The target is a DUF306 domain-containing protein from Flavobacteriaceae: MKTFGLLFSSLSLVISLSCNGNSNKKDSQNEQKNSSPQEQLSSDQENSQESLVDKKWKLTKLLGREVSELDSSAQRVFIQFSTQENRLSGNSGCNSFGGTYTLKQGNRFETSQLISTMMACENMEIEDQFIGVLQKADTYIINENTLQITKARMAPLAEFELEN

The starting binder is a nanobody, numbered sequentially rather than by an antibody scheme: ELQLVESGGGLVQAGGSLTVSCAASGRTFSIATMAWSRQAPGKERELVAGINDGGTTKYADTVKGRFTISRDNAKNTLYLQMNSLKPEDTAMYYCAALLVIDRPGGLYEFYWGQGTQVTVSG

Computed backbone of the complex, before any changes:
């Protein structure tokens, strides 16, 4: 029986064991600040909403494959989450697309139905995969200049790098 | 900088026909991709039909063969001709536009209208 195997993933915590120093904080005090907008100021590395929005994110991986390994249309793919009217937009290969998004607690997001310019592309596979990924994803993770989107706790469905 | 105003909604009997229109203001209608979406009470908004600046159209399977999207660029107007209407076509119908703008700081714009109600009785 391998049910134990799951808990050594607590091992993921292991590396830091650092909880020793941090747990002192004990922070009952922290509870109150949970809802404060200021709580998210701790660092831009915490995947805050500010790190996500009003930035251009250029695709680097799609469904586990590097953009360099894909059709050249993948090199045109990018997304942007605009704070103006919560617009989500970008390029999905050869078409532009747009819609709206909603951000939720815990680095979650949802997208509306997307509309595209509907031109025929030489290779529609990248476009179809990317739009499908974007509509399926519900969580974003930002580390400095990289963005990942995923469904629940699965492997990233797409990965991006901040442009410029 | 497109403003979209829908009109032509109303009450119609099942099996009947209705045309809804979307008037756009602004000079960029002719280069926009236009679409109709609809939302029934308690349901999610769904794409009904789209038409790009070159005239290519797409339709949801639920309306294919019954609905026709068209545009008149001279009048800055988008149309949806709805035939053989069914009670399940009852919804608020929204005009939408996707505009690709090649300006510094803004690459794409997306607009919705306020909607027009279509009610199919019977």
């Amino acid at each position: 029986m391998k049910t134990f195997g799951l808990l050594f993933s607590s091992l993921s915590l292991v590396i830091s064991l650092s909880c020793n120093g941090n747990s002192n904080k004990k922070d009952s005090q922290n509870e109150q600040k949970n809802s404060s907008p200021q709580e998210q100021l701790s660092s831009d590395q915490e995947n805050s909403q500010e790190s996500l929005v009003d930035k251009k994110w250029k695709l680097t991986k799609l469904l586990g494959r590097e953009v360099s390994e894909l059709d050249s249309s993948a090199q045109r793919v990018f997304i942007q989450f605009s704070t103006q009217e919560n617009r989500l937009s970008g390029n999905s290969g050869c078409n532009s697309f747009g819609g709206t998004y909603t951000l939720k607690q815990g680095n979650r997001f949802e997208t509306s139905q997307l509309i595209s310019t509907m031109m025929a592309c030489e290779n529609m596979e990248i476009e179809d995969q990317f739009i499908g990924v974007l509509q399926k994803a519900d969580t974003y993770i930002i580390n400095e200049n990289t963005l990942q989107i995923t469904k629940a706790r699965m492997a990233p469905l797409a990965e991006f790098e901040l442009e410029n | 900088e497109l403003q979209l105003v829908e009109s032509g909604g109303g009450l119609v009997q099942a099996g009947g026909s209705l045309t809804v229109s979307c008037a756009a203001s602004g000079r960029t209608f002719s280069i926009a991709t236009m679409a109709w979406s609809r939302q029934a009470p308690g349901k999610e908004r769904e794409l009904v039909a789209g038409i790009n600046d070159g005239g290519t159209t797409k339709y949801a399977d639920t309306v294919k063969g019954r609905f026709t999207i068209s545009r008149d660029n001279a009048k800055n107007t988008l149309y949806l001709q709805m035939n053989s209407l069914k009670p399940e076509d009852t919804a608020m119908y929204y005009c939408a536009a996707l505009l690709v703008i090649d300006r510094p700081g803004g690459l794409y714009e997306f607009y919705w209208g306020q909607g027009t109600q279509v009610t199919v009785s019977g």

The site spans the target's strands around Arg87, Ser96 and Gly99, and its loop from Gln113 to Met118. The binder's CDR3 lies over the strands and reaches the loop, which CDR1, CDR2 and the framework also touch. All structures and binding effects here are computed, not measured.

Design 1 carries p.Tyr108Val in CDR3, where the tyrosine rests against target Phe78, Ser89, Gly90 and Ser96. Here the substitution raises predicted binding. Valine keeps only the Ser89 contact, so the contacts do not explain the gain. This becomes the working design.

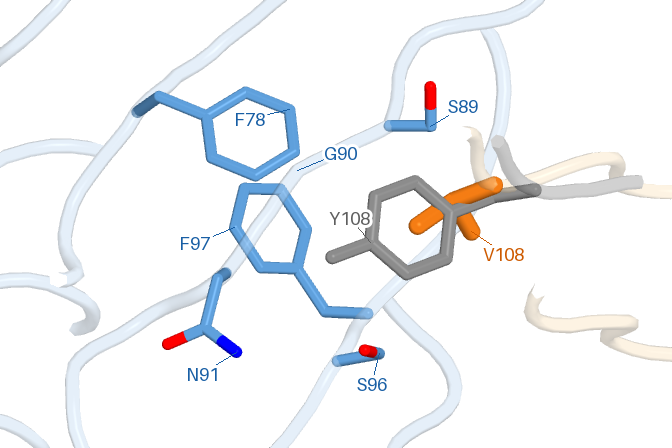
Binder p.Tyr108Val, with the old side chain gray, the new one orange, and target residues including Phe78, Ser89 and Ser96 blue. Here and below, any dashes link polar atoms that lie close in one sampled model; the text counts only contacts that most of the models share.

Design 2 combines p.Phe29Ser in CDR1, p.Lys58Asn in CDR2 and the reversion p.Val108Tyr. Phe29 has no steady partner, Lys58 lies against target Met118, and Val108 meets target Ser89. The likely effect is that binding gets much stronger. The binder shifts, and the restored tyrosine now meets target Ser96 and Thr117. Binder Asn58 stays on Met118, Ser29 remains unengaged, and Thr33 trades its Thr117 contact for a hydrogen bond to the target's Ser116 backbone. The new seating may account for the gain, though no substitution is isolated. All three enter the working design.

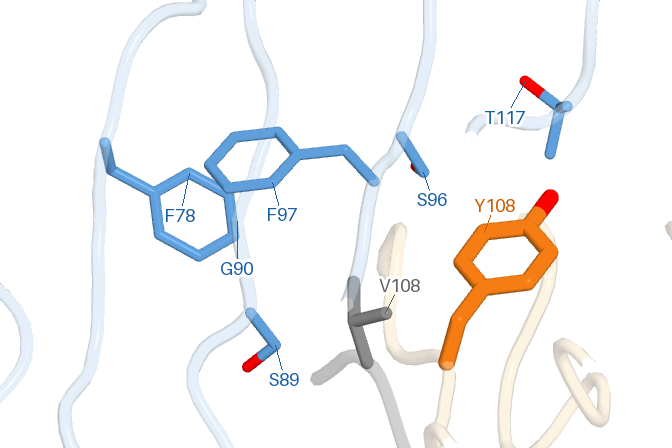
Binder p.Val108Tyr beside target Ser89, Ser96 and Thr117.

Design 3 makes p.Asn58Ser, p.Tyr108Trp and p.Tyr111Phe. Asn58 contacts target Met118, Tyr108 target Ser96 and Thr117, and CDR3's Tyr111 target Arg87. Judged against the working design, the variant's predicted hold is far looser. Tryptophan hydrogen-bonds to Ser96, but the other new residues only graze their partners, and binder Phe110 loses its backbone hydrogen bond to Arg87. These losses plausibly outweigh the new bond.

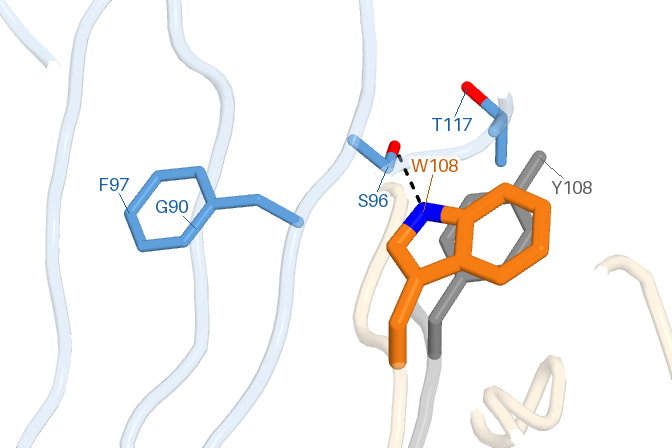
Binder p.Tyr108Trp beside target Ser96, Phe97 and Thr117.

Design 4 tries p.Thr33Ile, p.Thr57Ile and p.Tyr111Phe. Thr33 bonds to the target's Ser116 backbone, CDR2's Thr57 brushes target Met118, and Tyr111 leans on target Arg87. When these are modeled, the complex is greatly destabilized. No reliable pose emerges. Isoleucine lacks the hydroxyl of Thr33, a possible cause that cannot be separated from the other changes.

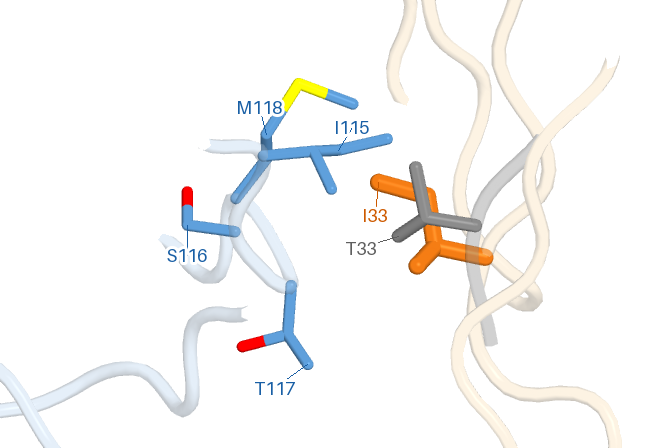
Binder p.Thr33Ile with target Ile115 through Met118.

Design 5 pairs p.Thr56Asn and p.Asn58Ile in CDR2, where Thr56 skims target Met118 and Asn58 sits against it. The variant shows reduced predicted binding. In a shifted pose, Asn56 still skims Met118, while Ile58 touches both it and target Phe4. Binder Ser37 gains a hydrogen bond to target Gln113, among other new contacts, but binder Phe110 leaves target Thr100. The contacts give no clear reason for the decline.

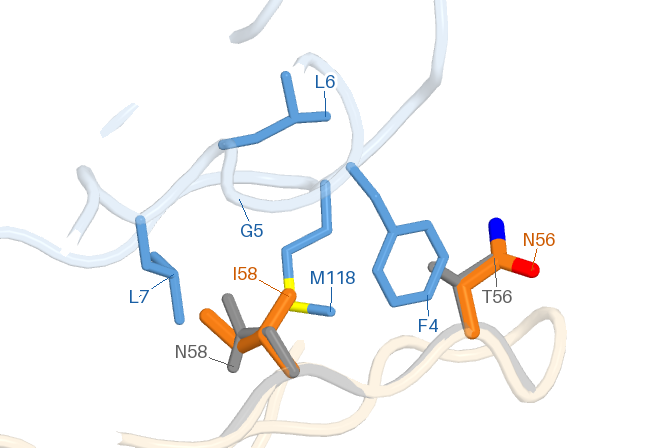
Binder p.Asn58Ile and p.Thr56Asn near target Phe4 and Met118, with the old binder overlaid on the new pose.

Design 6 introduces p.Thr33Ser, p.Leu98His and p.Phe110Gln. Thr33 bonds to target Ser116. In CDR3, Leu98 nestles against target Phe97, Ile115 and Ser116, while Phe110 covers target Gly98, Gly99, Thr100 and Ile115 and bonds through its backbone to Arg87. This mutant should bind far less avidly than the working design. Its placement is uncertain. Glycines leave a flat strand surface suited to an aromatic ring, so polar replacements here and beside Ile115 may sacrifice hydrophobic packing, although no single change can be blamed.

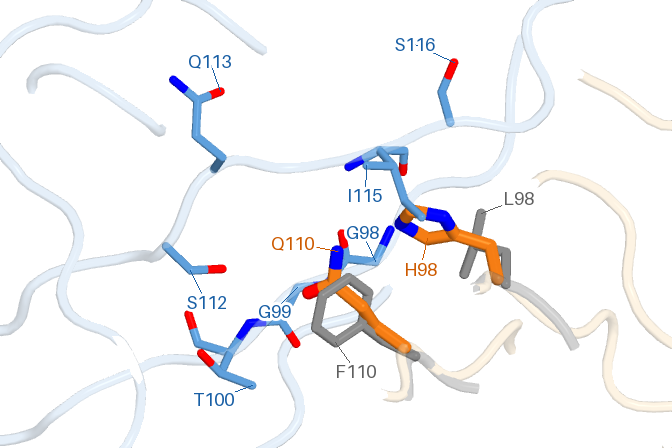
Binder p.Leu98His and p.Phe110Gln, overlaid on the earlier pose, near target Gly98, Gly99 and Ile115.

Design 7 carries p.Asn52Asp and p.Thr57Val in CDR2. Asn52 hydrogen-bonds to the backbone of target Thr117 and Met118 and rests on Met118, which Thr57 only brushes. Here the pair lowers predicted binding. Asp52 loses the bonds and scarcely reaches Met118, and Val57 has no lasting contact, though binder Thr33, Thr56 and Leu98 gain some packing. Aspartate lacks the amide's hydrogen-bond donor, which may be what this backbone needs.

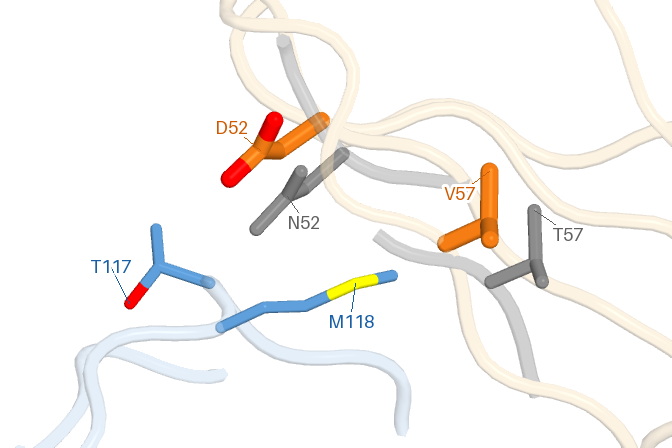
Binder p.Asn52Asp and p.Thr57Val beside target Thr117 and Met118.

Design 8 combines p.Ile51Val and p.Asn52Leu. Ile51 lightly touches target Met118, next to Asn52 and its bonds to the target backbone. The likely effect is that binding gets much weaker. The model settles on no dependable arrangement. Leucine is close to asparagine in size but cannot form side-chain hydrogen bonds, a plausible cause, though Val51 may contribute.

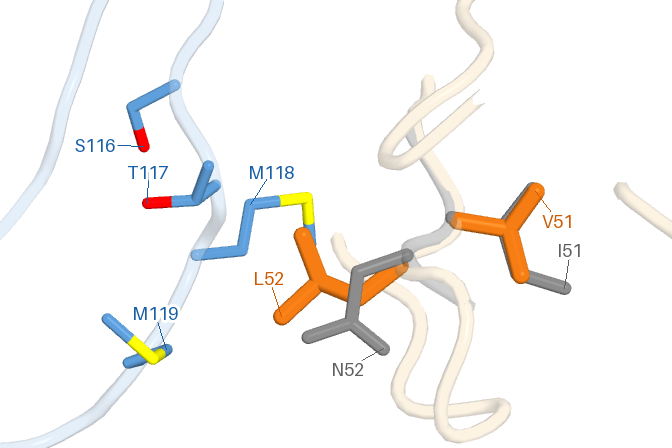
Binder p.Asn52Leu and p.Ile51Val, overlaid on the earlier pose, near target Ser116 through Met119.

Design 9 makes p.Thr56Trp and p.Tyr108Trp. Thr56 grazes target Met118, and Tyr108 lies on target Ser96 and Thr117. Against the working design, the computed hold is far looser. Trp56 still only grazes Met118. Trp108 keeps the tyrosine's partners, adds target Ser89 and hydrogen-bonds to Ser96. These contacts do not explain the loss, although the bulky rings may be hard to accommodate.

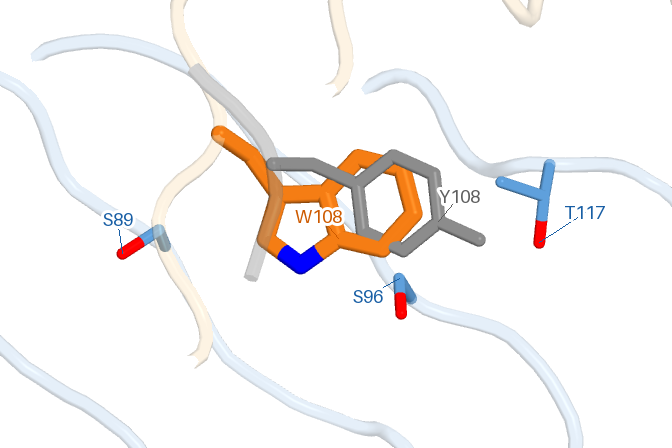
Binder p.Tyr108Trp beside target Ser89, Ser96 and Thr117.

Design 10 tests p.Asn52Phe alone, replacing the amide that bonds to target Thr117 and Met118. When it is modeled, the complex is destabilized. The pose moves, and binder Phe52 and Thr56 both press against Met118, but the bonds from position 52 are gone. Nonpolar contact with the methionine apparently cannot replace them.

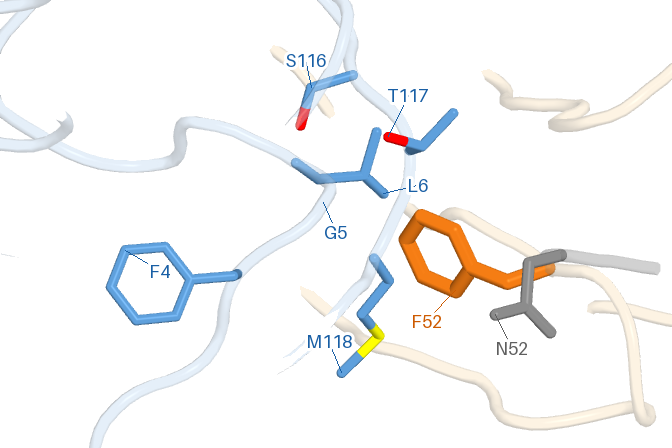
Binder p.Asn52Phe near target Phe4, Thr117 and Met118, with the old binder overlaid on the new pose.

Design 11 introduces p.Thr33Leu, at the residue bonded to the target's Ser116 backbone. The variant shows sharply reduced predicted binding. Leucine touches target Ile115, Thr117 and Met118 but forms no hydrogen bond. This suggests that a small polar partner for the backbone matters more here than added hydrophobic surface.

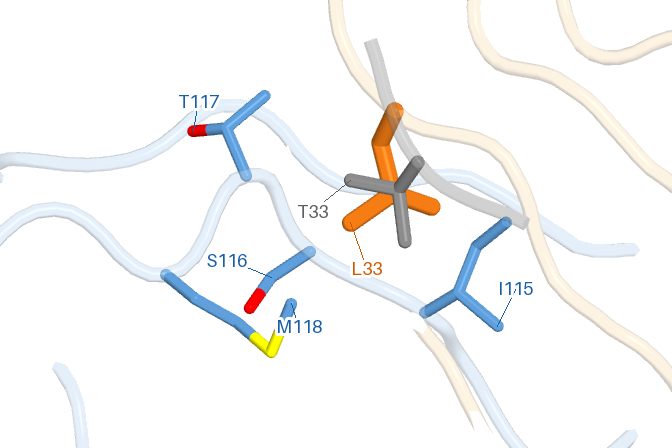
Binder p.Thr33Leu with target Ile115 through Met118.

Design 12, still built on design 2, pairs p.Gly105Arg and p.Gly106Leu in CDR3. Gly105 has no steady contact, and Gly106 just reaches target Phe78 and Ser96. This mutant should bind more avidly than the working design. The pose adjusts, with Leu106 settling against target Phe78 and Asn91 and Arg105 brushing Phe78. Leucine plausibly supplies a nonpolar partner for the aromatic ring, and replacing glycines may also stiffen the loop. Their shares are unresolved, and both enter the working design.

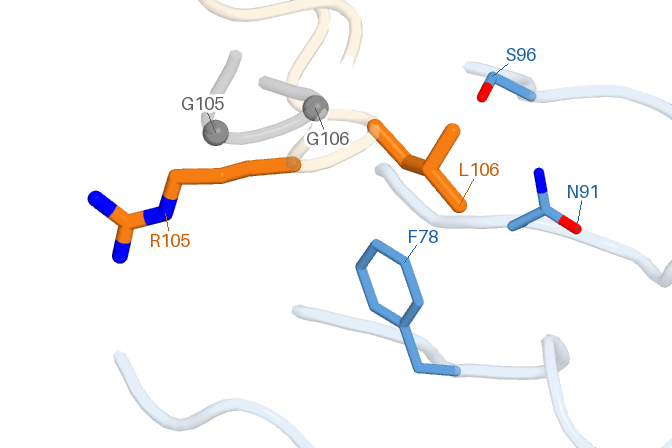
Binder p.Gly106Leu and p.Gly105Arg beside target Phe78, Asn91 and Ser96.

Design 13 carries p.Thr56Ile, where threonine skims target Met118. Here the substitution keeps predicted binding about steady. Isoleucine makes equally slight contact, suggesting that this hydroxyl contributes little. The working design keeps threonine.

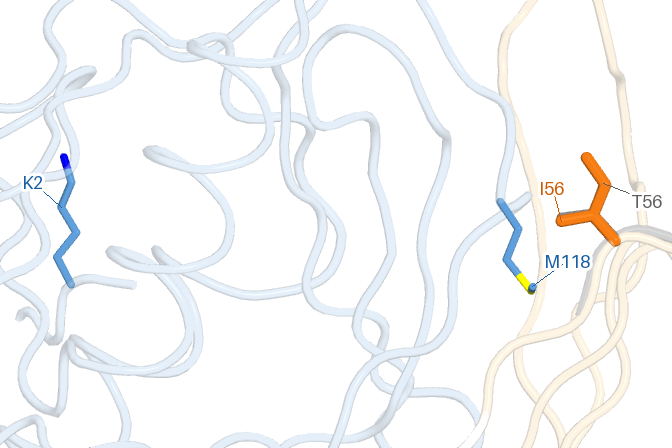
Binder p.Thr56Ile near target Lys2 and Met118.

Design 14 makes p.Tyr59Val, at a CDR2 residue without a regular target partner. The likely effect is that binding gets neither appreciably stronger nor weaker. Valine also stays clear of the target, which probably explains the tolerance. It is not carried forward.

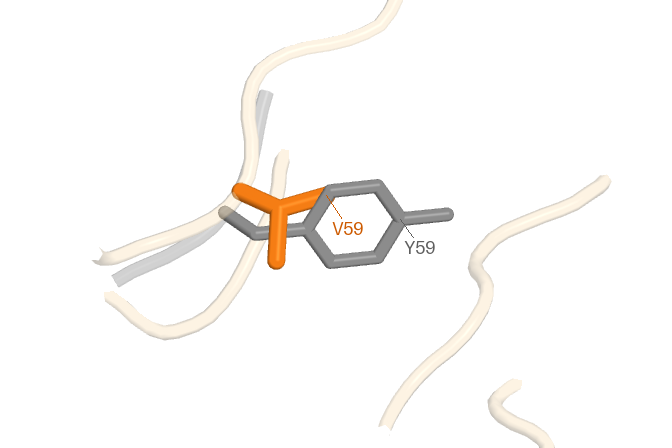
Binder p.Tyr59Val, with no target residue close enough to draw.

Design 15 combines p.Thr33His and p.Asn58Tyr. Thr33 bonds to target Ser116, and Asn58 rests on target Met118. Judged against the working design, the expected hold is far looser. There is no trustworthy pose from which to read contacts. The larger rings may crowd the target loop, and either could be responsible.

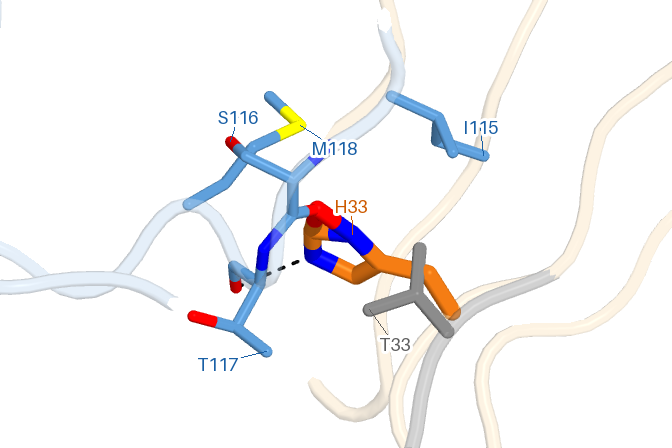
Binder p.Thr33His with target Ile115 through Met118.

Design 16 tries p.Thr57Glu, where threonine lightly touches target Met118. When it is modeled, the complex is essentially unaffected. Glutamate keeps the same marginal contact, with its charge presumably left in solvent. The working design stays as it is.

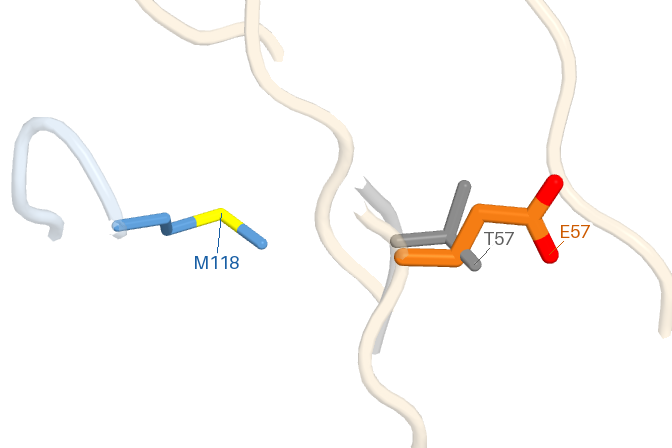
Binder p.Thr57Glu near target Met118.

Design 12 is the best overall, with a confidently modeled interface and much stronger predicted binding than the start. It carries p.Phe29Ser, p.Lys58Asn, p.Gly105Arg and p.Gly106Leu: ELQLVESGGGLVQAGGSLTVSCAASGRTSSIATMAWSRQAPGKERELVAGINDGGTTNYADTVKGRFTISRDNAKNTLYLQMNSLKPEDTAMYYCAALLVIDRPRLLYEFYWGQGTQVTVSG

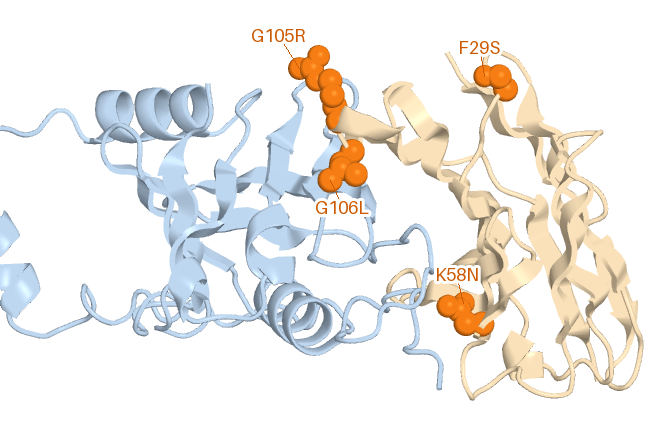
The final complex, with the target pale blue, the binder pale orange, and side chains that differ from the start as orange spheres.

The predictions favor a binder that meets the backbone of target Ser116 through Met118 with compact hydrogen-bonding side chains, namely Thr33 and Asn52, while Asn58 lies alongside the methionine. Over the strands they favor hydrophobic and aromatic groups: Leu98 against target Phe97 and Ile115, Phe110 across target Gly98 and Gly99, and Leu106 against target Phe78. The evidence for these three, and for Asn58, comes from combined substitutions. Binder Tyr108 covers target Ser96 and Thr117, although valine is preferred there in the starting context. Binder Glu109 through Tyr111 engage target Arg87, and framework Ser37, Leu47 and Trp112 meet target Gln113.

Binder positions 56, 57 and 59 tolerate the single substitutions tried, without predicted gain. The predictions argue against bulky residues at 33 and against giving up the amide at 52. Less certainly, they disfavor polar residues at 98 and 110, tryptophan at 108 and phenylalanine at 111. Along the target loop, extra packing is not expected to repay the loss of hydrogen bonds to its backbone.